Target: DUF2019 domain-containing protein, from Heyndrickxia: MDIQKYINEYIDSCILHGCATEEGNDKLINKSYKKIITNYNNLKRLDDIGLKALVKLLDHSNLSVQLWSASHLLSFNENLSKNKLEKLLLETGIVSLNAEITLEEWGNNQLRF

Starting nanobody, numbered sequentially along the chain as shown: QVQLQESGGGLVQAGGSLRLSCAASGNSRLLRIMGWYRQAPGKEREFVAAILSSGRTAYADSVKGRFTISRDNAKNTVYLQMNSLKPEDTAVYYCASIMFIYWGQGTQVTVSS

Here is the predicted structure of the unmutated complex.
Amino acid sequence: MDIQKYINEYIDSCILHGCATEEGNDKLINKSYKKIITNYNNLKRLDDIGLKALVKLLDHSNLSVQLWSASHLLSFNENLSKNKLEKLLLETGIVSLNAEITLEEWGNNQLRF
Amino acid sequence: QVQLQESGGGLVQAGGSLRLSCAASGNSRLLRIMGWYRQAPGKEREFVAAILSSGRTAYADSVKGRFTISRDNAKNTVYLQMNSLKPEDTAVYYCASIMFIYWGQGTQVTVSS
Repeated sequence: MDIQKYINEYIDSCILHGCATEEGNDKLINKSYKKIITNYNNLKRLDDIGLKALVKLLDHSNLSVQLWSASHLLSFNENLSKNKLEKLLLETGIVSLNAEITLEEWGNNQLRF
Repeated sequence: QVQLQESGGGLVQAGGSLRLSCAASGNSRLLRIMGWYRQAPGKEREFVAAILSSGRTAYADSVKGRFTISRDNAKNTVYLQMNSLKPEDTAVYYCASIMFIYWGQGTQVTVSS
């Protein structure tokens, strides 16, 4: 079991997903999404160790990494996650729209991964 | 199931303006983030602008201050007002449903120097 491998693949897949979204590249969006979910589930299975790793990613320099980690942490640390998502609303790119959608779906109990 | 139909493309001189329209129909949940991508000859498709059903917008850096996206939720129509056009804006412009990547057929915008 290699938590650092899961963290690295999560980060790389979030970055790729953000880039693919900027290009409208359907295949890469779907492929990177699946890798994000796979590595999130691997980290989640590690309980506190995996969740603490995700919390550190809230401060990653890449906005897609921040968005995905905040979204995944909503059910585990709602206040911390909402605070990060609300900061992302201040950004000027697609990430701000996704942050608003994420907060709306969480508030409506409709957020799914 | 979403259908997207663009209109409003054409030939315009540098410094001029065009307004693109996108009529959308289908599942309203799939139409929450609508926007525009563009693809110039020999280049990858790139994000231009997006608008959430709430009215929140996002823009690519290359078009900020020159392009304005808006939507009429009652008509399910999204508009892209393009001002101060440059030859570099020459591209096929695609209307998109961004959450689930549905595309229109594209409309050609050509900006002559």

Every structure and every binding outcome described here was computed; none was measured in a laboratory.

## Arg32→Ile + Ala58→Ile

Against the target, the Arg32→Ile + Ala58→Ile variant was predicted to perform worse than the parent sequence, which was therefore kept. In the parent, CDR1 Arg32 lay against target Ile101 and formed salt bridges with target Glu104 and Glu105, while CDR2 Ala58 sat against Gly93 and Leu97. Neither new isoleucine held a steady target contact, and the modelled pose shifted. A small residue may suit position 58 better than a bulky one, though the two changes were not separated.

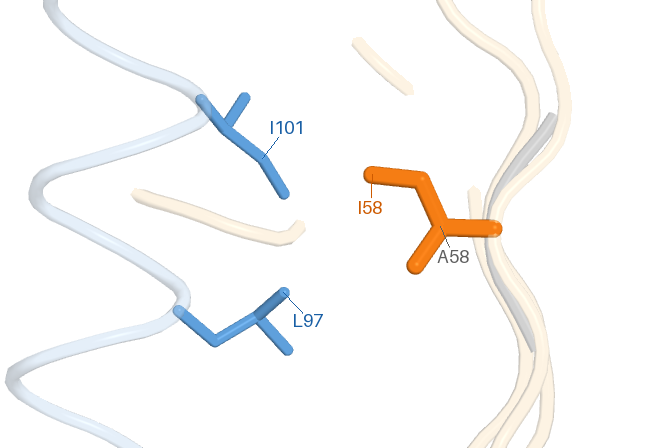
Ala58→Ile near target Leu97 and Ile101, with the old binder laid onto the new pose; the old side chain is gray, the new one orange and the target's residues blue. The close-ups each come from a single predicted structure, whose polar contacts are dashed; only those that persist from model to model count as bonds in the text.

## Ala58→Val + Ile101→Phe

Computed Ala58→Val + Ile101→Phe vs. the parent sequence: strongly negative for predicted binding, so the parent stayed. Ala58 had its contacts with target Gly93 and Leu97, and CDR3 Ile101 rested on target Asp26 and Ile29. The model could not place this variant reliably, so its new contacts cannot be read. Both changes add bulk, which may be hard to accommodate, but neither can be blamed individually.

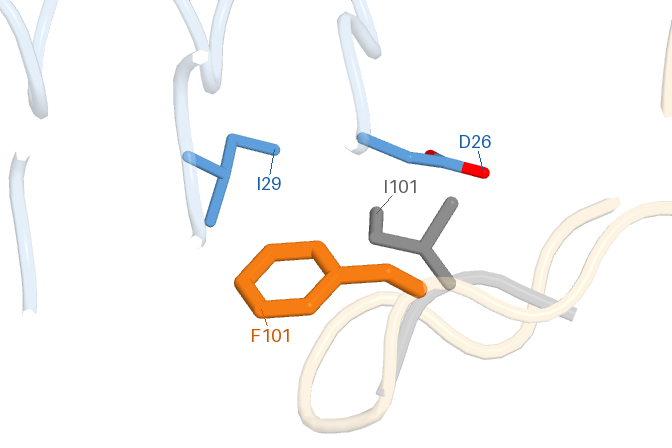
Ile101→Phe near target Asp26 and Ile29, with the variant laid onto the earlier design's pose.

## Ser54→Leu + Thr57→Glu

Taken together, these two CDR2 changes were predicted to bind the target far less tightly than the parent sequence, which again remained in place. Ser54 had hydrogen-bonded to target Glu100; Leu54 instead lay against Asn108 and Gln110 in an altered pose. Thr57 had only grazed Leu97, and Glu57 found no lasting partner. One likely factor is that leucine's side chain cannot replace serine's hydrogen bond, although Thr57→Glu may also have contributed.

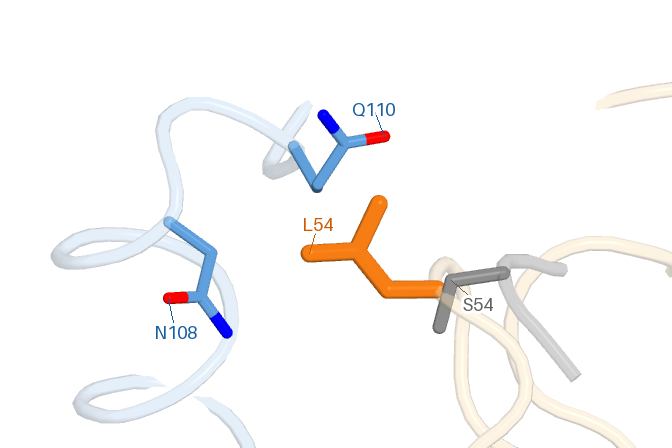
Ser54→Leu near target Asn108 and Gln110, with the old binder laid onto the new pose.

## Arg29→Tyr + Leu52→Thr

Taken together, Arg29→Tyr + Leu52→Thr appeared to favor binding in the predictions, and both changes were carried forward into a new parent. CDR1 Arg29 had made no steady contact, whereas Tyr29 hydrogen-bonded to and packed against target Glu105. In CDR2, Thr52 kept Leu52's contacts with Leu97 and Ile101 and added a hydrogen bond to Glu100. Arg32 lost its salt bridge with Glu104 but gained a hydrogen bond to Gln110. Polar groups facing acidic residues may explain the gain, which the two changes share.

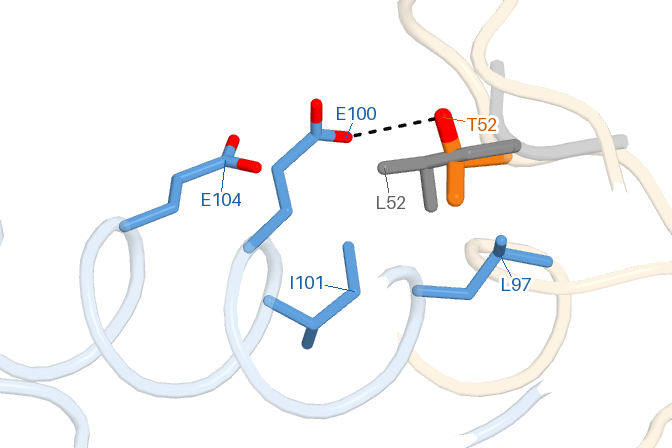
Leu52→Thr near target Leu97, Glu100, Ile101 and Glu104.

## Tyr29→Glu + Ile101→Asn

Scoring of Tyr29→Glu + Ile101→Asn against the target placed it above the parent sequence in predicted binding, and both changes were kept. Glu29 gave up the contacts Tyr29 had made with target Glu105 and gained no steady ones. In CDR3, Asn101 still packed on Asp26 and Ile29, but now also hydrogen-bonded to the backbone of Asp26 and to Asn30. Asparagine's polar side chain plausibly suits this partly polar patch better than isoleucine did, though the pair was not dissected.

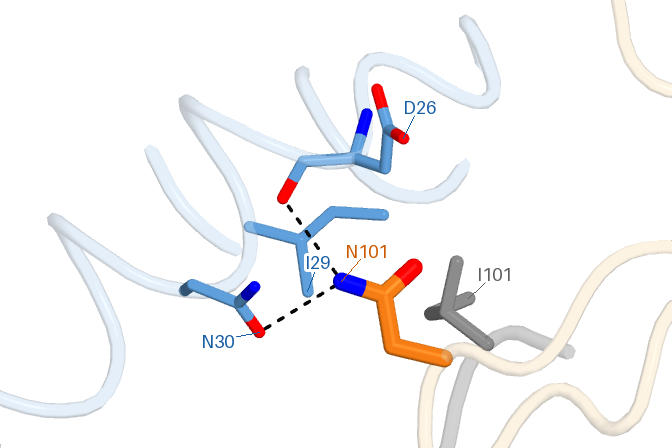
Ile101→Asn near target Asp26, Ile29 and Asn30.

## Met99→Arg

Against the parent sequence, the Met99→Arg variant won on predicted affinity, and Arg99 was carried forward. CDR3 Met99 had only rested on target Ile101. Arg99 kept that contact and added a salt bridge with Glu105, along with hydrogen bonds to Asn98, its backbone and Thr102. Nearby, Glu29 now hydrogen-bonded to Gln110, and Arg32 regained its salt bridge with Glu104. As a lone change, this one can be credited directly; positive charge facing an acidic stretch of the target is the probable reason.

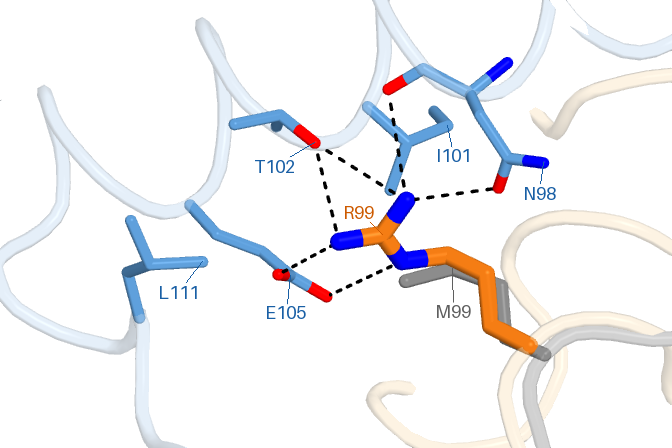
Met99→Arg near target Asn98, Ile101, Thr102, Glu105 and Leu111.

## Ile33→Leu

Against the target, the Ile33→Leu variant was predicted to perform on par with the parent sequence, so it was not adopted. In CDR1, Ile33 packed on target Leu97, Asn98 and Ile101; Leu33 kept the first two and lost Ile101. Elsewhere, Ser53 picked up a hydrogen bond to Glu104, while Arg56 gained one to Ser96 but no longer packed on Glu100. Leucine is similar to isoleucine in size and greasiness, which probably accounts for the small effect.

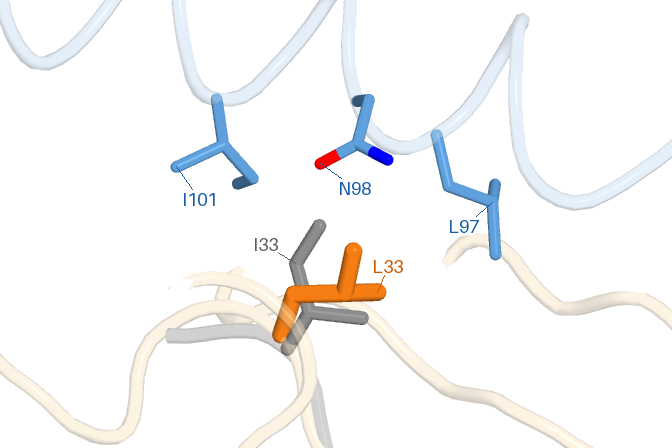
Ile33→Leu near target Leu97, Asn98 and Ile101.

## Arg56→Asn + Ile98→Leu

Computed Arg56→Asn + Ile98→Leu vs. the parent sequence: flat for predicted binding, and the parent was retained. CDR2 Arg56 had formed a salt bridge with target Glu100, packed on Leu97 and hydrogen-bonded to the backbone of Leu89. Asn56 kept only Glu100, through packing and a hydrogen bond. In CDR3, Leu98 packed on Ile94, which Ile98 had merely brushed. Asparagine's remaining polar link may be enough here, unless Leu98 offset a loss.

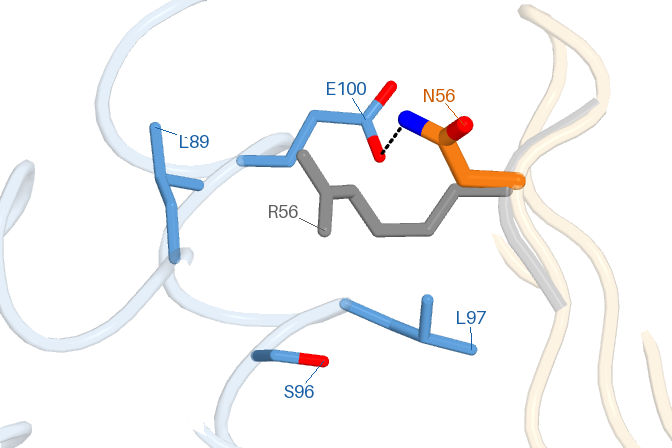
Arg56→Asn near target Leu89, Ser96, Leu97 and Glu100.

## Glu29→Tyr + Arg99→Asn

Taken together, Glu29→Tyr + Arg99→Asn was predicted to bind the target far less tightly than the parent sequence, which was kept. Asn99 retained a hydrogen bond to target Asn98 but lost the salt bridge with Glu105 and the contacts with Thr102 and Ile101. Tyr29 gave up Glu29's hydrogen bond to Gln110, and Arg32 lost its links to Glu104 and Gln110. Asparagine is shorter than arginine and uncharged, a likely source of trouble, but this pair alone cannot settle which change mattered.

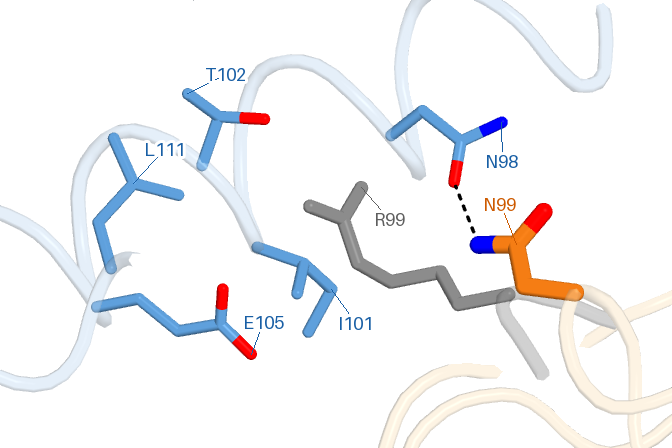
Arg99→Asn near target Asn98, Ile101, Thr102, Glu105 and Leu111.

## Glu29→Tyr + Ile33→Leu

Taken together, Glu29→Tyr + Ile33→Leu appeared to be binding-neutral in the predictions, and the parent stayed. Tyr29 lost the hydrogen bond to target Gln110 and made only slight contact with it. Leu33 again held Leu97 and Asn98 but not Ile101. With Arg99 intact, Tyr29 carried no visible penalty, which suggests that the previous candidate suffered mainly from losing that arginine.

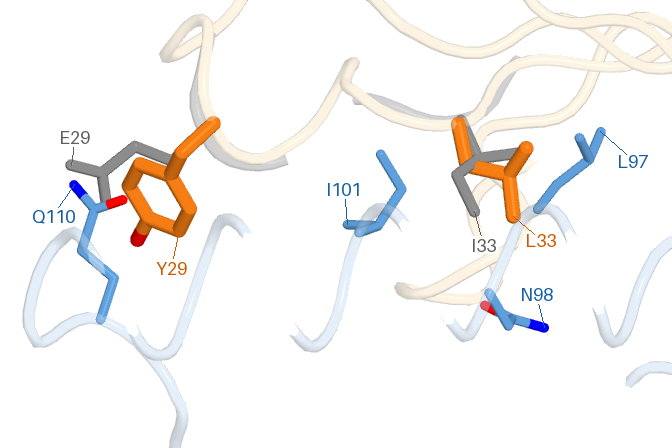
Ile33→Leu and Glu29→Tyr near target Leu97, Asn98, Ile101 and Gln110.

## Arg32→Lys + Phe100→Ile

Scoring of Arg32→Lys + Phe100→Ile against the target placed it level with the parent sequence in predicted binding, so neither change was adopted. Lys32 preserved the salt bridge with target Glu104 and the packing on Ile101, losing Arg32's hydrogen bond to Gln110. CDR3 Phe100 had only skimmed Glu105, and Ile100 made no steady contact. Lysine keeps arginine's positive charge, which fits the neutral result.

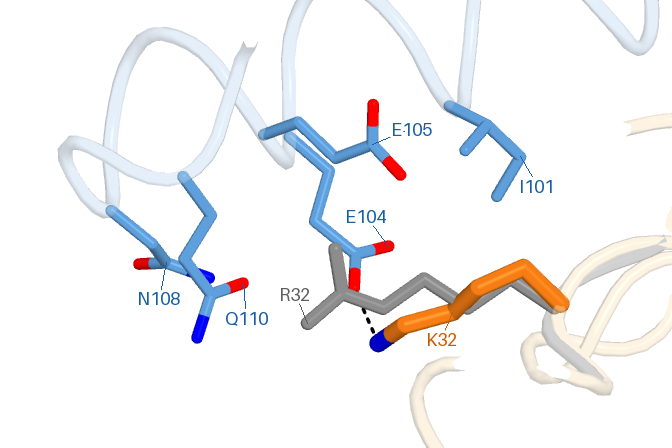
Arg32→Lys near target Ile101, Glu104, Glu105, Asn108 and Gln110.

## Arg99→Tyr

Against the parent sequence, the Arg99→Tyr variant lost heavily on predicted affinity, and Arg99 remained. Tyr99 was far from idle: it packed on target His17, Thr21, Ile29 and Asn98, and hydrogen-bonded to Asn98. It lost the salt bridge with Glu105, however, and Arg32's salt bridge with Glu104 disappeared too. Since this was a single change, the drop belongs to position 99. Tyrosine's uncharged ring probably cannot stand in for arginine's positive charge.

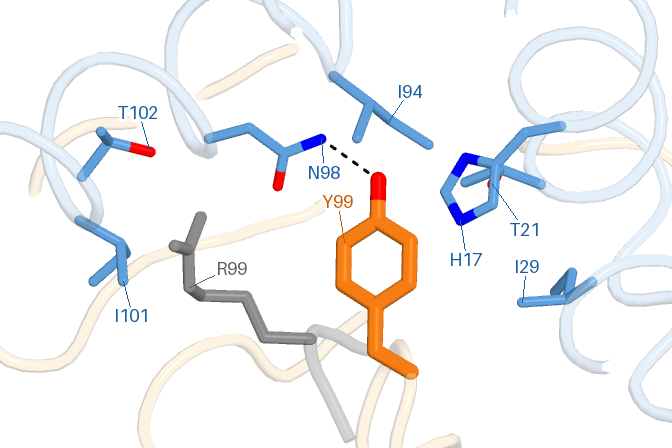
Arg99→Tyr near target His17, Thr21, Ile29, Ile94, Asn98, Ile101 and Thr102.

## Thr57→Trp + Arg99→Ile

Against the target, the Thr57→Trp + Arg99→Ile variant was predicted to perform far worse than the parent sequence, which was kept. Ile99 retained only the packing on target Ile101, without the salt bridge to Glu105 or any hydrogen bond. Trp57 touched Leu97 as lightly as Thr57 had. A greasy side chain cannot answer the acidic Glu105, a plausible cause, although tryptophan's share is unknown.

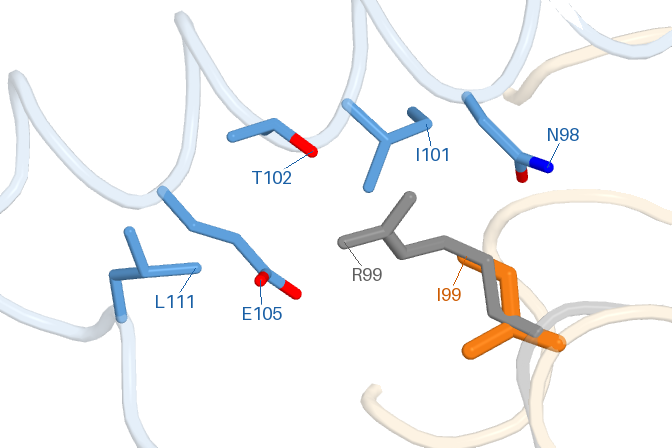
Arg99→Ile near target Asn98, Ile101, Thr102, Glu105 and Leu111.

## Arg32→Pro + Ser53→Thr

Computed Arg32→Pro + Ser53→Thr vs. the parent sequence: flat for predicted binding, with no change to the parent. Pro32 still packed on target Ile101 but lost the salt bridge with Glu104 and the hydrogen bond to Gln110. Glu29 lost its own hydrogen bond to Gln110. Thr53, like Ser53, only grazed Ile101 and Glu104. The contacts do not explain why so much could be lost at no predicted cost.

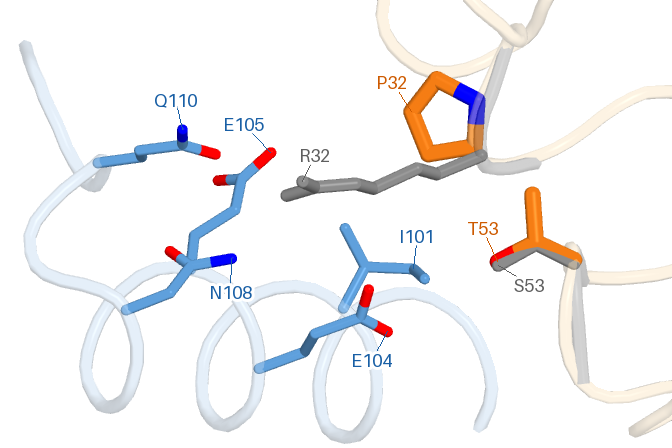
Arg32→Pro and Ser53→Thr near target Ile101, Glu104, Glu105, Asn108 and Gln110.

## Arg56→His + Arg99→Lys

Taken together, Arg56→His + Arg99→Lys was predicted to bind the target less tightly than the parent sequence, which stayed. Lys99 held the salt bridge with target Glu105 but lost the hydrogen bonds to Asn98 and Thr102 and the packing on Ile101. His56 kept packing and a hydrogen bond with Glu100. Lysine has arginine's charge but fewer hydrogen-bonding groups, so charge alone may not satisfy position 99; His56 could also have contributed.

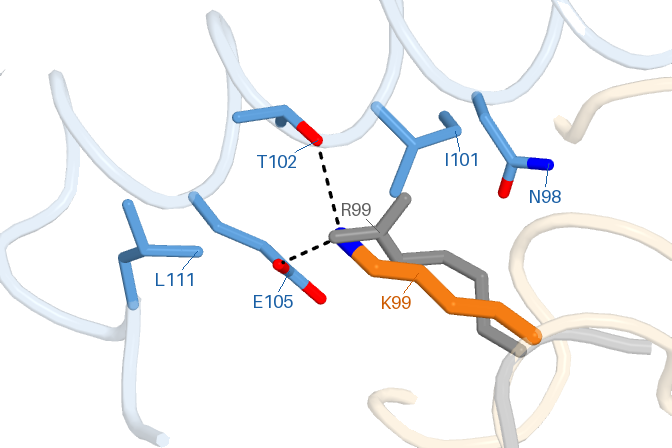
Arg99→Lys near target Asn98, Ile101, Thr102, Glu105 and Leu111.

## Ile33→Met

Taken on its own, Ile33→Met appeared to be binding-neutral in the predictions, and Ile33 was retained. Met33 kept target Leu97 and Asn98 and exchanged Ile101 for Ile94, while Arg56 gained a hydrogen bond to Ser96. Methionine is another greasy side chain of moderate size, which likely explains why the swap cost nothing.

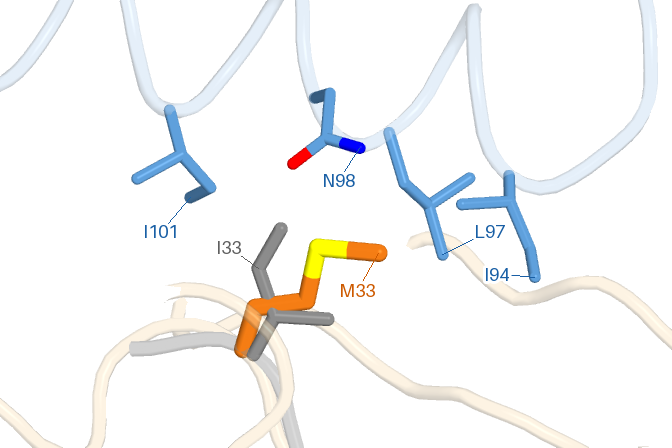
Ile33→Met near target Ile94, Leu97, Asn98 and Ile101.

## Arg32→His + Arg99→Lys

Scoring of Arg32→His + Arg99→Lys against the target placed it below the parent sequence in predicted binding, and the parent was kept. His32 packed on target Ile101 but lost Glu104 and Gln110. Lys99 once more kept only the salt bridge with Glu105. Because position 32 had tolerated lysine and proline, Lys99 is the likelier weak point, though this pair does not prove it.

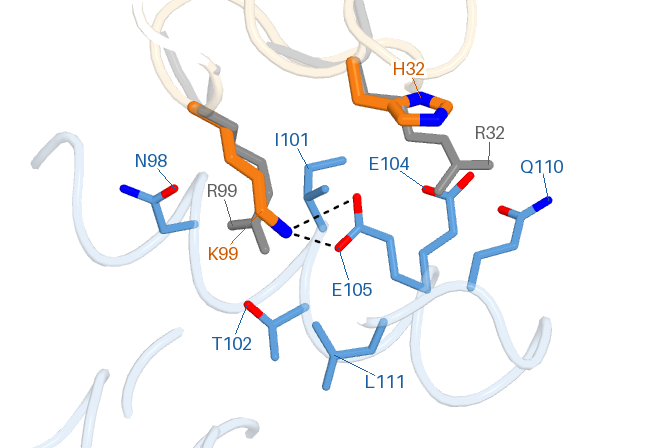
Arg99→Lys and Arg32→His near target Asn98, Ile101, Thr102, Glu104, Glu105, Gln110 and Leu111.

## Ile33→Lys + Ser54→Thr

Against the parent sequence, the Ile33→Lys + Ser54→Thr variant lost heavily on predicted affinity, and neither change was kept. Ile33 had packed on target Leu97, Asn98 and Ile101, and Ser54 had hydrogen-bonded to Glu100. No reliable placement emerged for the variant, so its contacts are unknown. A charged lysine is poorly suited to a greasy contact, a probable contributor, but Ser54→Thr cannot be cleared.

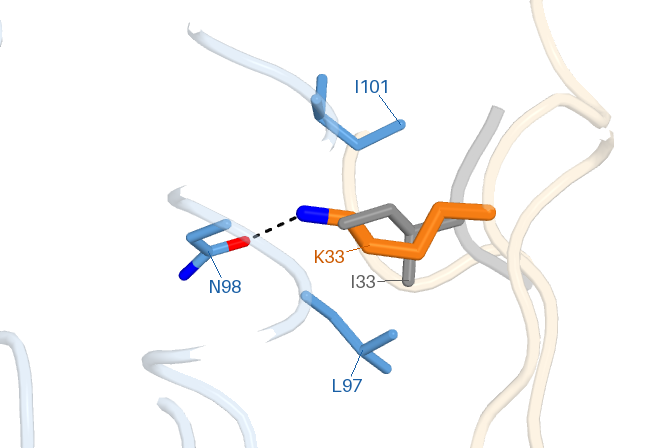
Ile33→Lys near target Leu97, Asn98 and Ile101.

## The best design

The best design overall was the parent established by Met99→Arg. It differs from the start by Arg29→Glu, Leu52→Thr, Met99→Arg and Ile101→Asn, and its predicted binding is far better.

Final nanobody: QVQLQESGGGLVQAGGSLRLSCAASGNSELLRIMGWYRQAPGKEREFVAAITSSGRTAYADSVKGRFTISRDNAKNTVYLQMNSLKPEDTAVYYCASIRFNYWGQGTQVTVSS

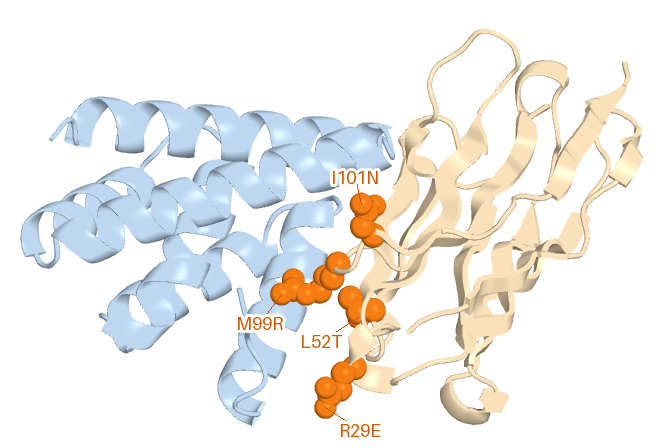
The whole final complex, with the target pale blue, the binder pale orange and the side chains that differ from the start shown as orange spheres.

## What this target wants from a binder

The predictions most clearly favor arginine at binder position 99, where it meets target Glu105, Asn98, Thr102 and Ile101. Methionine and tyrosine were each worse in direct comparisons. Asparagine, isoleucine and lysine also accompanied losses, though always beside another change.

Position 33 favors a greasy, medium-sized side chain against Leu97 and Asn98: isoleucine, leucine and methionine scored alike, and lysine is best avoided. Serine at 54, hydrogen-bonded to Glu100, and alanine at 58, against Gly93 and Leu97, look worth keeping, although their replacements were only tried in pairs.

Threonine at 52 and asparagine at 101 arrived in successful pairs, so polar side chains that reach Glu100, or Asp26 and Asn30, are favored with less certainty. Positions 29, 32 and 56 appear more forgiving. Tyrosine at 29, lysine or proline at 32 and asparagine at 56 all appeared in neutral pairs, despite lost contacts.

Framework residues Tyr37, Arg45, Phe47 and Trp103 hold the target's Thr21 to Asp26 stretch in the model, but were never varied. Overall, the predictions favor matching the target's acidic residues with well-placed positive or polar groups, keeping the greasy contact at 33, and avoiding added bulk at 58.